# Minibinder design against a Kibdelosporangium universal stress protein

The starting design is a 65-residue minibinder that meets its target, a universal stress protein from Kibdelosporangium, with its first helix and second strand.

Target sequence: MTAQQRIIVVGVDGSPASRAALRWALDLAATQDFQVEAVAVQRRMPAFVPATSMALLPHGTFPETPPETRAERLHAVVEATGDHRAPVIELLVTGDPVRELTQLAGPGDLLVVGSHDAFTAATALLGSVTMGCLRHARCPVVIVPAERKRASHV

Starting binder: EFELKPDALEILSKVFSSKTVEKILERAEELYEEAEGRGLIVEIEGDDGRRYIVALNKNPIRRRR

In silico complex, binder last:
């Protein structure tokens, strides 16, 4: 087996933080030998909604976004991230985000996720998916901060 | 003290400049005693002035003094 190209796995959920993470990964891949995988993970909804939730039964809040729409949303995020200097593989998966992302990113790879907030304490403001990836990844994880200065993107 | 596995060090060296990697290693060493071989979470400023959080989730190779 020849040496495998290293992969940057990027978790993408459409948030500004995930877009910053993707841009960061693409900039890196433009100068280093990485292949970028933009991964959107849809949680599987529970088959049963507890009776205590019936008063709030959400007709417009579930879950089963069609695959074509998910692909379109992911592609739109990838396109909105700007010019690509490196090719991007777009992956749609269903499952637990932590499990899926940490399975895709193997020991020789890099996992990149965004932070929803500016860092004021290292892990205190990270979401549950990001914290799970930090705990379970088999490779380095880089958390890209949200933009703090909107006027300086350089 | 604390040493990254070779694969992780190689990856970080491709991601960050050598001086930033040195800062990551220094910060990880400071945290190592409390981590006891668990994952280490390092906040670091990159050359671009942005602050990153880097997680080192493998059992670090412990280097004795």
């Amino acid at each position: 087996m020849t040496a495998q190209q290293r992969i940057i796995v990027v978790g993408v959920d459409g948030s500004p933080a995930s877009r910053a993470a993707l841009r960061w990964a693409l900039d890196l891949a433009a100068t280093q030998d990485f292949q970028v995988e933009a991964v959107a993970v849809q949680r599987r909804m529970p088959a049963f909604v507890p009776a205590t939730s019936m008063a709030l039964l959400p007709h417009g809040t579930f879950p089963e976004t069609p695959p074509e729409t998910r692909a379109e949303r992911l592609h739109a995020v990838v396109e909105a991230t700007g010019d690509h200097r490196a090719p991007v593989i777009e992956l749609l998966v269903t499952g637990d985000p932590v499990r899926e992302l940490t399975q895709l990113a193997g020991p020789g790879d890099l996992l990149v996720v965004g932070s929803h907030d500016a860092f004021t304490a290292a892990t205190a403001l990270l979401g549950s998916v990001t914290m799970g990836c930090l705990r379970h990844a088999r490779c380095p994880v880089v958390i890209v901060p949200a933009e703090r200065k909107r006027a300086s993107h350089v | 003290e604390f040493e990254l596995k070779p694969d992780a060090l190689e990856i970080l060296s491709k991601v960050f400049s050598s001086k930033t990697v040195e800062k990551i290693l220094e910060r990880a060493e400071e945290l190592y005693e409390e981590a006891e071989g668990r994952g280490l979470i390092v906040e670091i400023e990159g050359d671009d002035g942005r602050r990153y959080i880097v997680a080192l989730n493998k059992n670090p190779i412990r280097r004795r003094r």

All structures and binding effects here are predictions from modelled interfaces, not measurements.

Binder I53 and A55 form backbone hydrogen bonds with target I143 and V141, pairing strand with strand. The binder's helix lies across target R6, W24, L28, F34, L110 and P140. Substitutions are always in the binder, and each trial is compared with the baseline, the best design so far.

## 1. E10W/I53W

E10 forms a salt bridge with target R6, while I53 rests against target F119 and I143. From what the model says, E10W/I53W likely diminishes binding. The variant has no reliable pose. Losing the charge pair or crowding the paired strands with tryptophan could each be responsible.

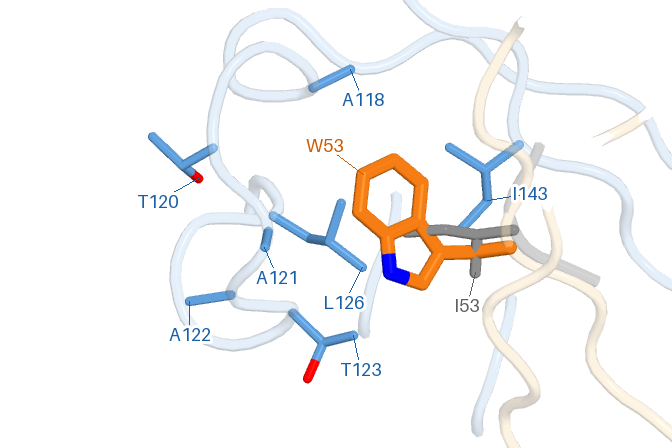
I53W near target T123, L126 and I143, with the old side chain gray, the new one orange and target residues blue. Here and below, any dashes link polar atoms that lie close in one sampled model; a bond that most other predictions lack is treated as absent in the text.

## 2. K14R

K14, in the helix, lies against target Q32 and F34. As a result of K14R, predicted affinity is neither gained nor lost. Arginine keeps the F34 contact and hydrogen-bonds to the target D33 backbone, but its positive charge approaches target R6. These effects may cancel, and the baseline keeps lysine.

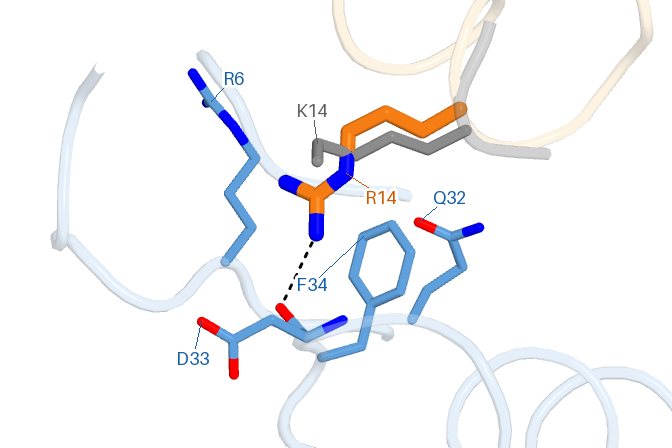
K14R beside target R6, Q32, D33 and F34.

## 3. V15Y/N57Q

V15 touches target W24 and L28, and the loop residue N57 hydrogen-bonds to the target L134 backbone. With V15Y/N57Q, the binder is predicted to bind less tightly. The model cannot place it with confidence. Tyrosine may be too bulky, or glutamine too long for the hydrogen bond.

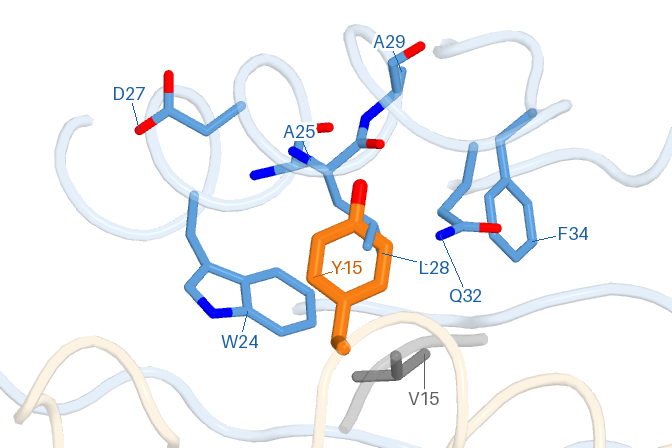
V15Y, laid onto the earlier pose, near target W24, L28 and F34.

## 4. K14R/V15A

K14 contacts target Q32 and F34, and its neighbour V15 meets target W24 and L28. Evaluated together, K14R/V15A gives stronger predicted binding and becomes the baseline. R14 lies on target F34, A15 keeps only the W24 contact, and binder F16 now reaches target V142. Since K14R alone was neutral, V15A seems to make the difference, at least alongside arginine. A smaller side chain may let the helix settle better.

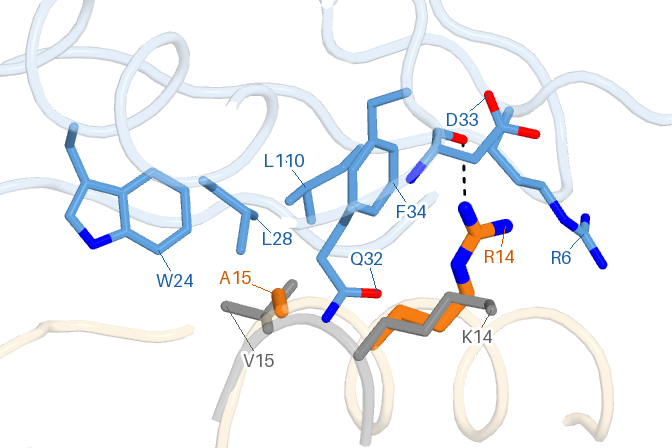
K14R/V15A among target R6, W24, L28 and F34.

## 5. A55Y

A55 sits in the paired strand, its methyl group against target L134. When it comes to A55Y, predicted binding gets worse. No convincing complex emerges, probably because an aromatic ring cannot fit where the backbones run so close.

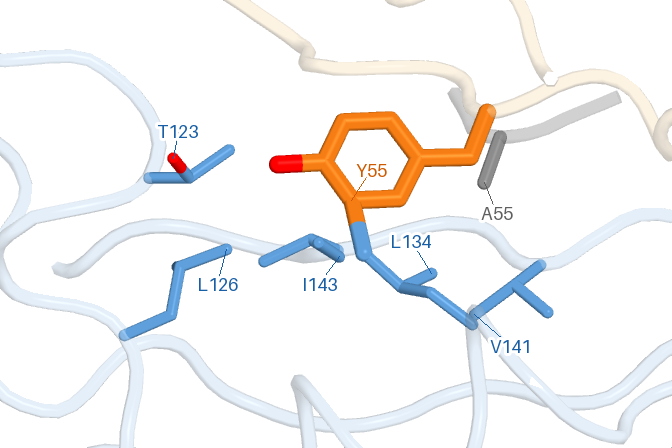
A55Y near target L134, V141 and I143.

## 6. D7S/E10D

In the helix, D7 touches target G108 and E10 pairs with target R6. The model suggests that D7S/E10D has little effect on binding, so the baseline stays. Serine only grazes G108, while aspartate preserves the salt bridge. The shorter acid apparently suffices.

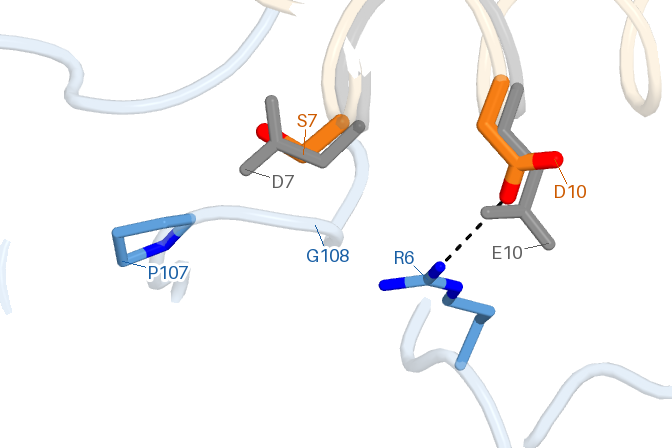
D7S/E10D beside target R6, P107 and G108.

## 7. R14K/R50H

R14 lies on target F34 near R6, and R50 contacts target P145 and hydrogen-bonds to its backbone. As a result of R14K/R50H, predicted affinity falls, and the pose becomes uncertain. Lysine and arginine were interchangeable at 14 earlier, which casts suspicion on histidine's shorter reach, though that comparison preceded V15A.

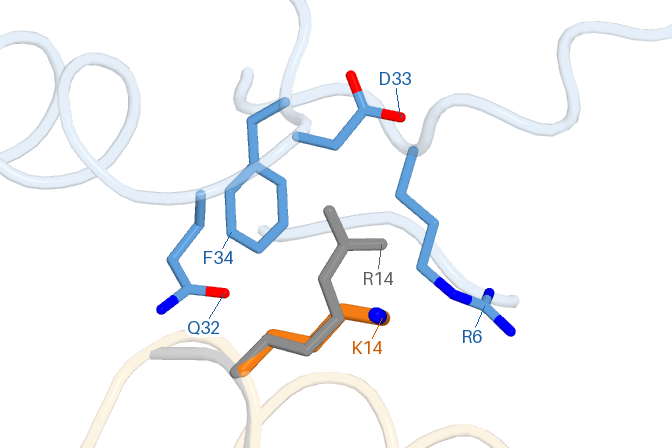
R14K near target R6, Q32, D33 and F34.

## 8. E10R/A55P

E10 supplies the salt bridge to target R6, and A55 a backbone hydrogen bond to target V141. With E10R/A55P, the modelled binder holds the target far less tightly. It finds no dependable pose. Arginine would repel R6, and proline lacks the backbone NH used in strand pairing, so either could do the damage.

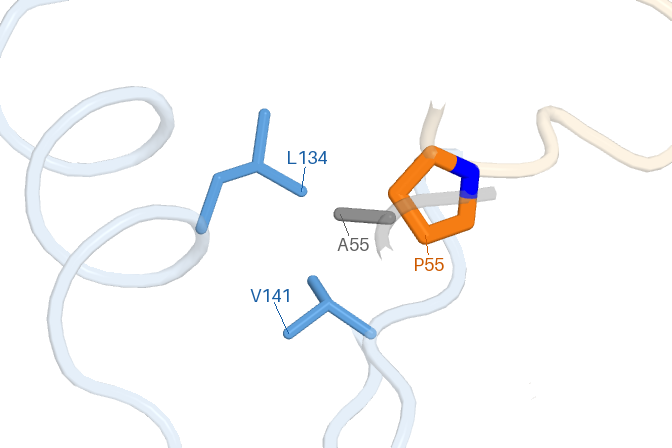
A55P beside target L134 and V141.

## 9. A55W

A55 fits against target L134 while pairing with target V141. On evaluation, A55W is predicted to bind more weakly than the baseline. Its placement is unresolved, as with tyrosine, which again suggests too little room for a ring.

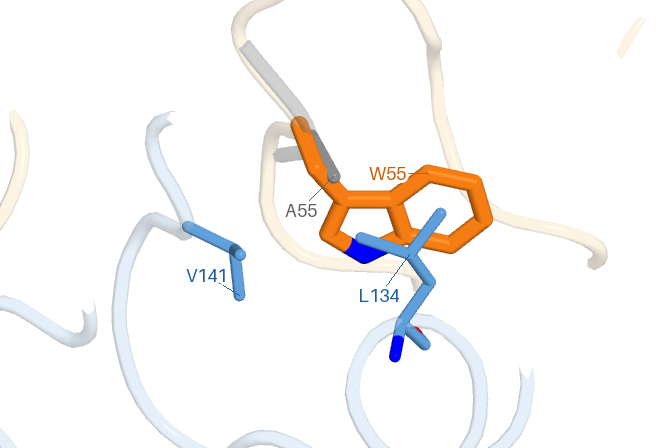
A55W beside target L134 and V141.

## 10. L12M/F16Y

L12 rests on target P140, and F16, just past the helix, touches target W24 and V142. With these replaced by L12M/F16Y, predicted binding gets far worse. There is no trustworthy pose to inspect. Both changes look mild, but this hydrophobic patch may tolerate neither a different shape nor an added hydroxyl.

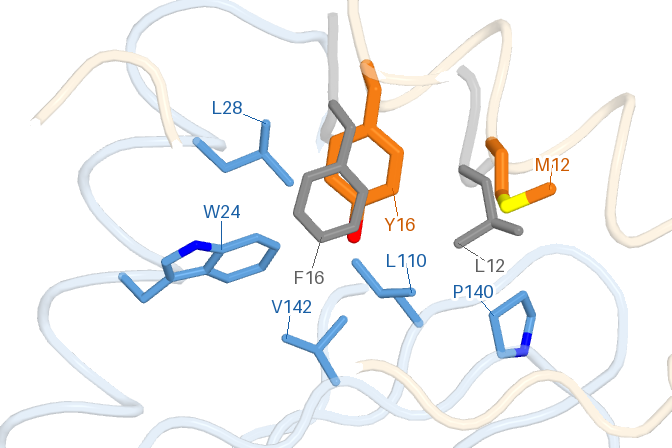
L12M/F16Y among target W24, L28, L110, P140 and V142.

## 11. G49P

G49, in the second strand, makes no lasting contact with the target. According to the model, G49P likely diminishes binding greatly. The docking is uncertain, and contacts do not explain the loss. Proline may distort a backbone that needs glycine's flexibility.

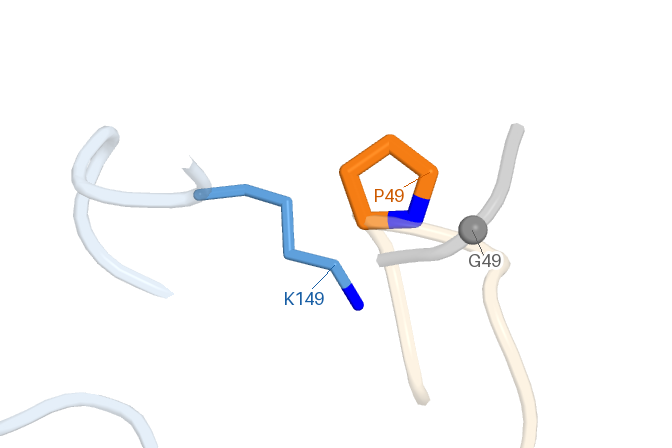
G49P, laid onto the earlier pose, near target K149.

## 12. I11T/G39P/E43H

I11 touches target F34, L110 and P140. The loop residue G39 has no stable contact, and E43, in the first strand, skims target T120, A121 and A122. As a result of I11T/G39P/E43H, predicted affinity rises greatly, making this the baseline.

T11 keeps the contacts with target F34 and L110 and adds hydrogen bonds to target R6 and the G108 backbone. P39 lies against target L134 and R135, and H43 against target A121. Threonine seems suited to a partly polar site, and proline may stiffen its loop, but their contributions cannot be separated from each other or from histidine's.

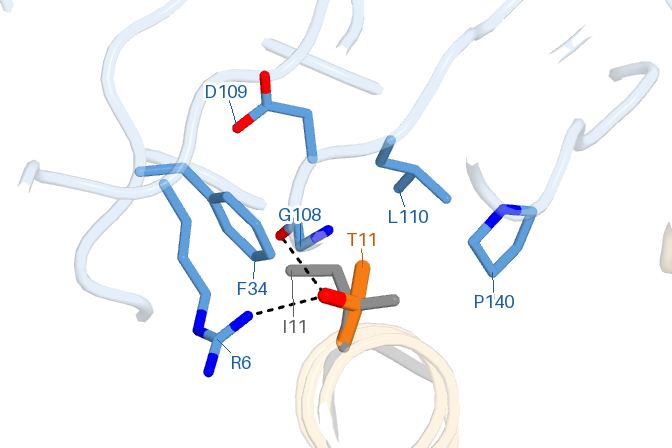
I11T among target R6, F34, G108 and L110.

## 13. D7Y/F16T/R63L

D7 touches target G108 and, in this baseline, forms a salt bridge with target R6. F16 covers target W24 and V142, while R63 has no regular partner. With D7Y/F16T/R63L, the binder is expected to bind far less tightly. No clear binding mode remains. Losing the phenyl ring or the charge pair could matter, though no substitution is isolated.

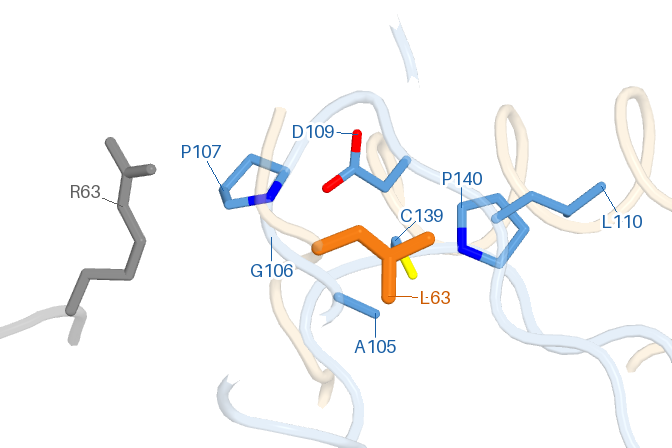
R63L, laid onto the earlier pose, near target P107, D109 and P140.

## 14. P60L

P60 lies in the C-terminal loop without a persistent target contact. Evaluated alone, P60L gives far stronger predicted binding and is carried forward. Leucine settles against target R138, C139 and P140. Binder N57 and N59 gain hydrogen bonds to the target backbone at L134 and A137, and binder R50 reaches target E147. Leucine probably adds hydrophobic contact while freeing the loop from proline's constraint.

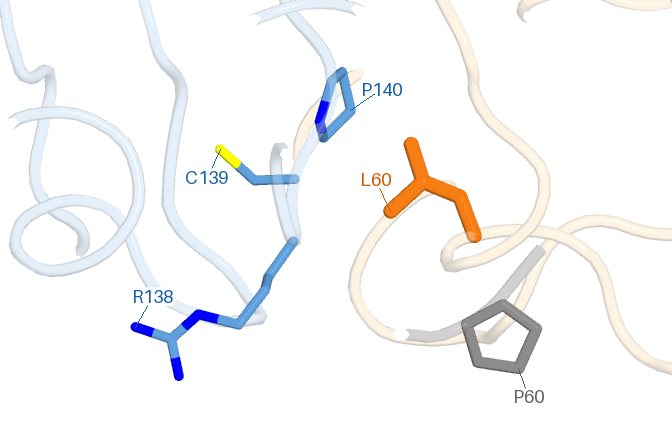
P60L beside target R138, C139 and P140, with the old binder laid onto the new pose.

## 15. D7N/A8P/T11E

D7 touches target G108, A8 touches target P140, and T11 hydrogen-bonds to target R6 and G108. When it comes to D7N/A8P/T11E, predicted binding gets much worse. The model settles on no firm arrangement. Proline could disturb the helix, and glutamate may be too long for threonine's site.

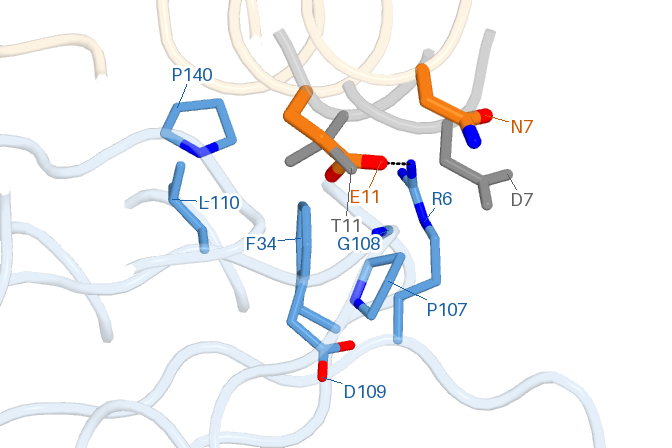
T11E and D7N near target R6, G108, D109 and L110.

## 16. T11E/V54S/N59E

T11 bonds to target R6 and G108, V54 brushes target V141 and V142, and N59 bonds to the target A137 backbone. From what the model says, T11E/V54S/N59E likely diminishes binding sharply. The pose is again unreliable. T11E, shared with the previous trial, is a suspect, but serine also favors strands less than valine does, and glutamate cannot donate asparagine's side-chain hydrogen bond.

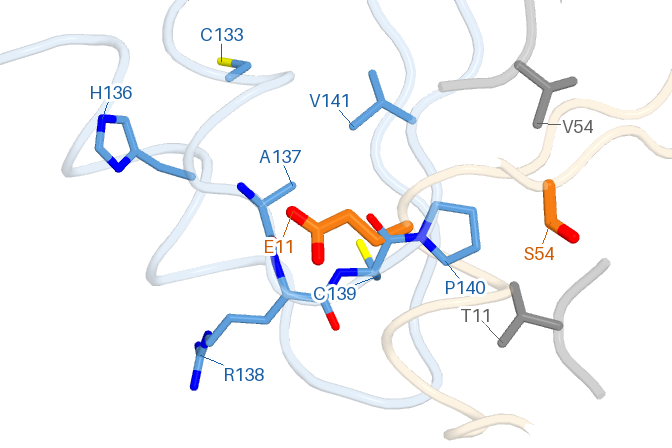
T11E and V54S, laid onto the earlier pose, with target H136, A137, P140 and V141.

## Best design

The best design comes from trial 14 and carries I11T/K14R/V15A/G39P/E43H/P60L. Its modelled interface is confident, and its predicted binding is far better than the starting design's.

Final binder: EFELKPDALETLSRAFSSKTVEKILERAEELYEEAEGRPLIVHIEGDDGRRYIVALNKNLIRRRR

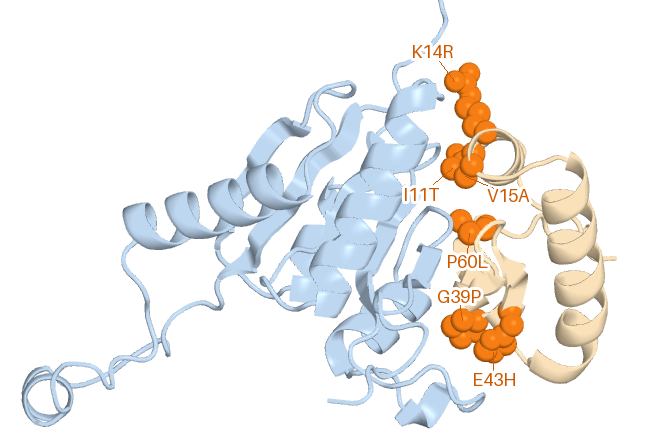
The final complex, with the target pale blue, the binder pale orange and the changed side chains as orange spheres.

## What the target wants

The predictions favor a binder whose positions 53 and 55 pair backbones with target I143 and V141, with small alanine at 55. Hydrophobic side chains flank this pairing: binder L12 on target P140, and binder F16 and Y52 on target W24. Alanine is preferred to valine at 15, with arginine at 14.

Near target R6, the favored helix has either acid at 10 and threonine at 11. That threonine arrives together with P39, which covers target L134 and R135, and H43. The clearest single predicted gain is leucine at 60 against target R138 to P140, alongside hydrogen bonds from binder N57 and N59 to the target backbone.

The predictions disfavor aromatic rings at 55 and proline at 49. Less certainly, because they appear only in combinations, they also argue against proline at 8 or 55, positive charge at 10, glutamate at 11, bulk at 15 or 53, and replacing F16 or R50.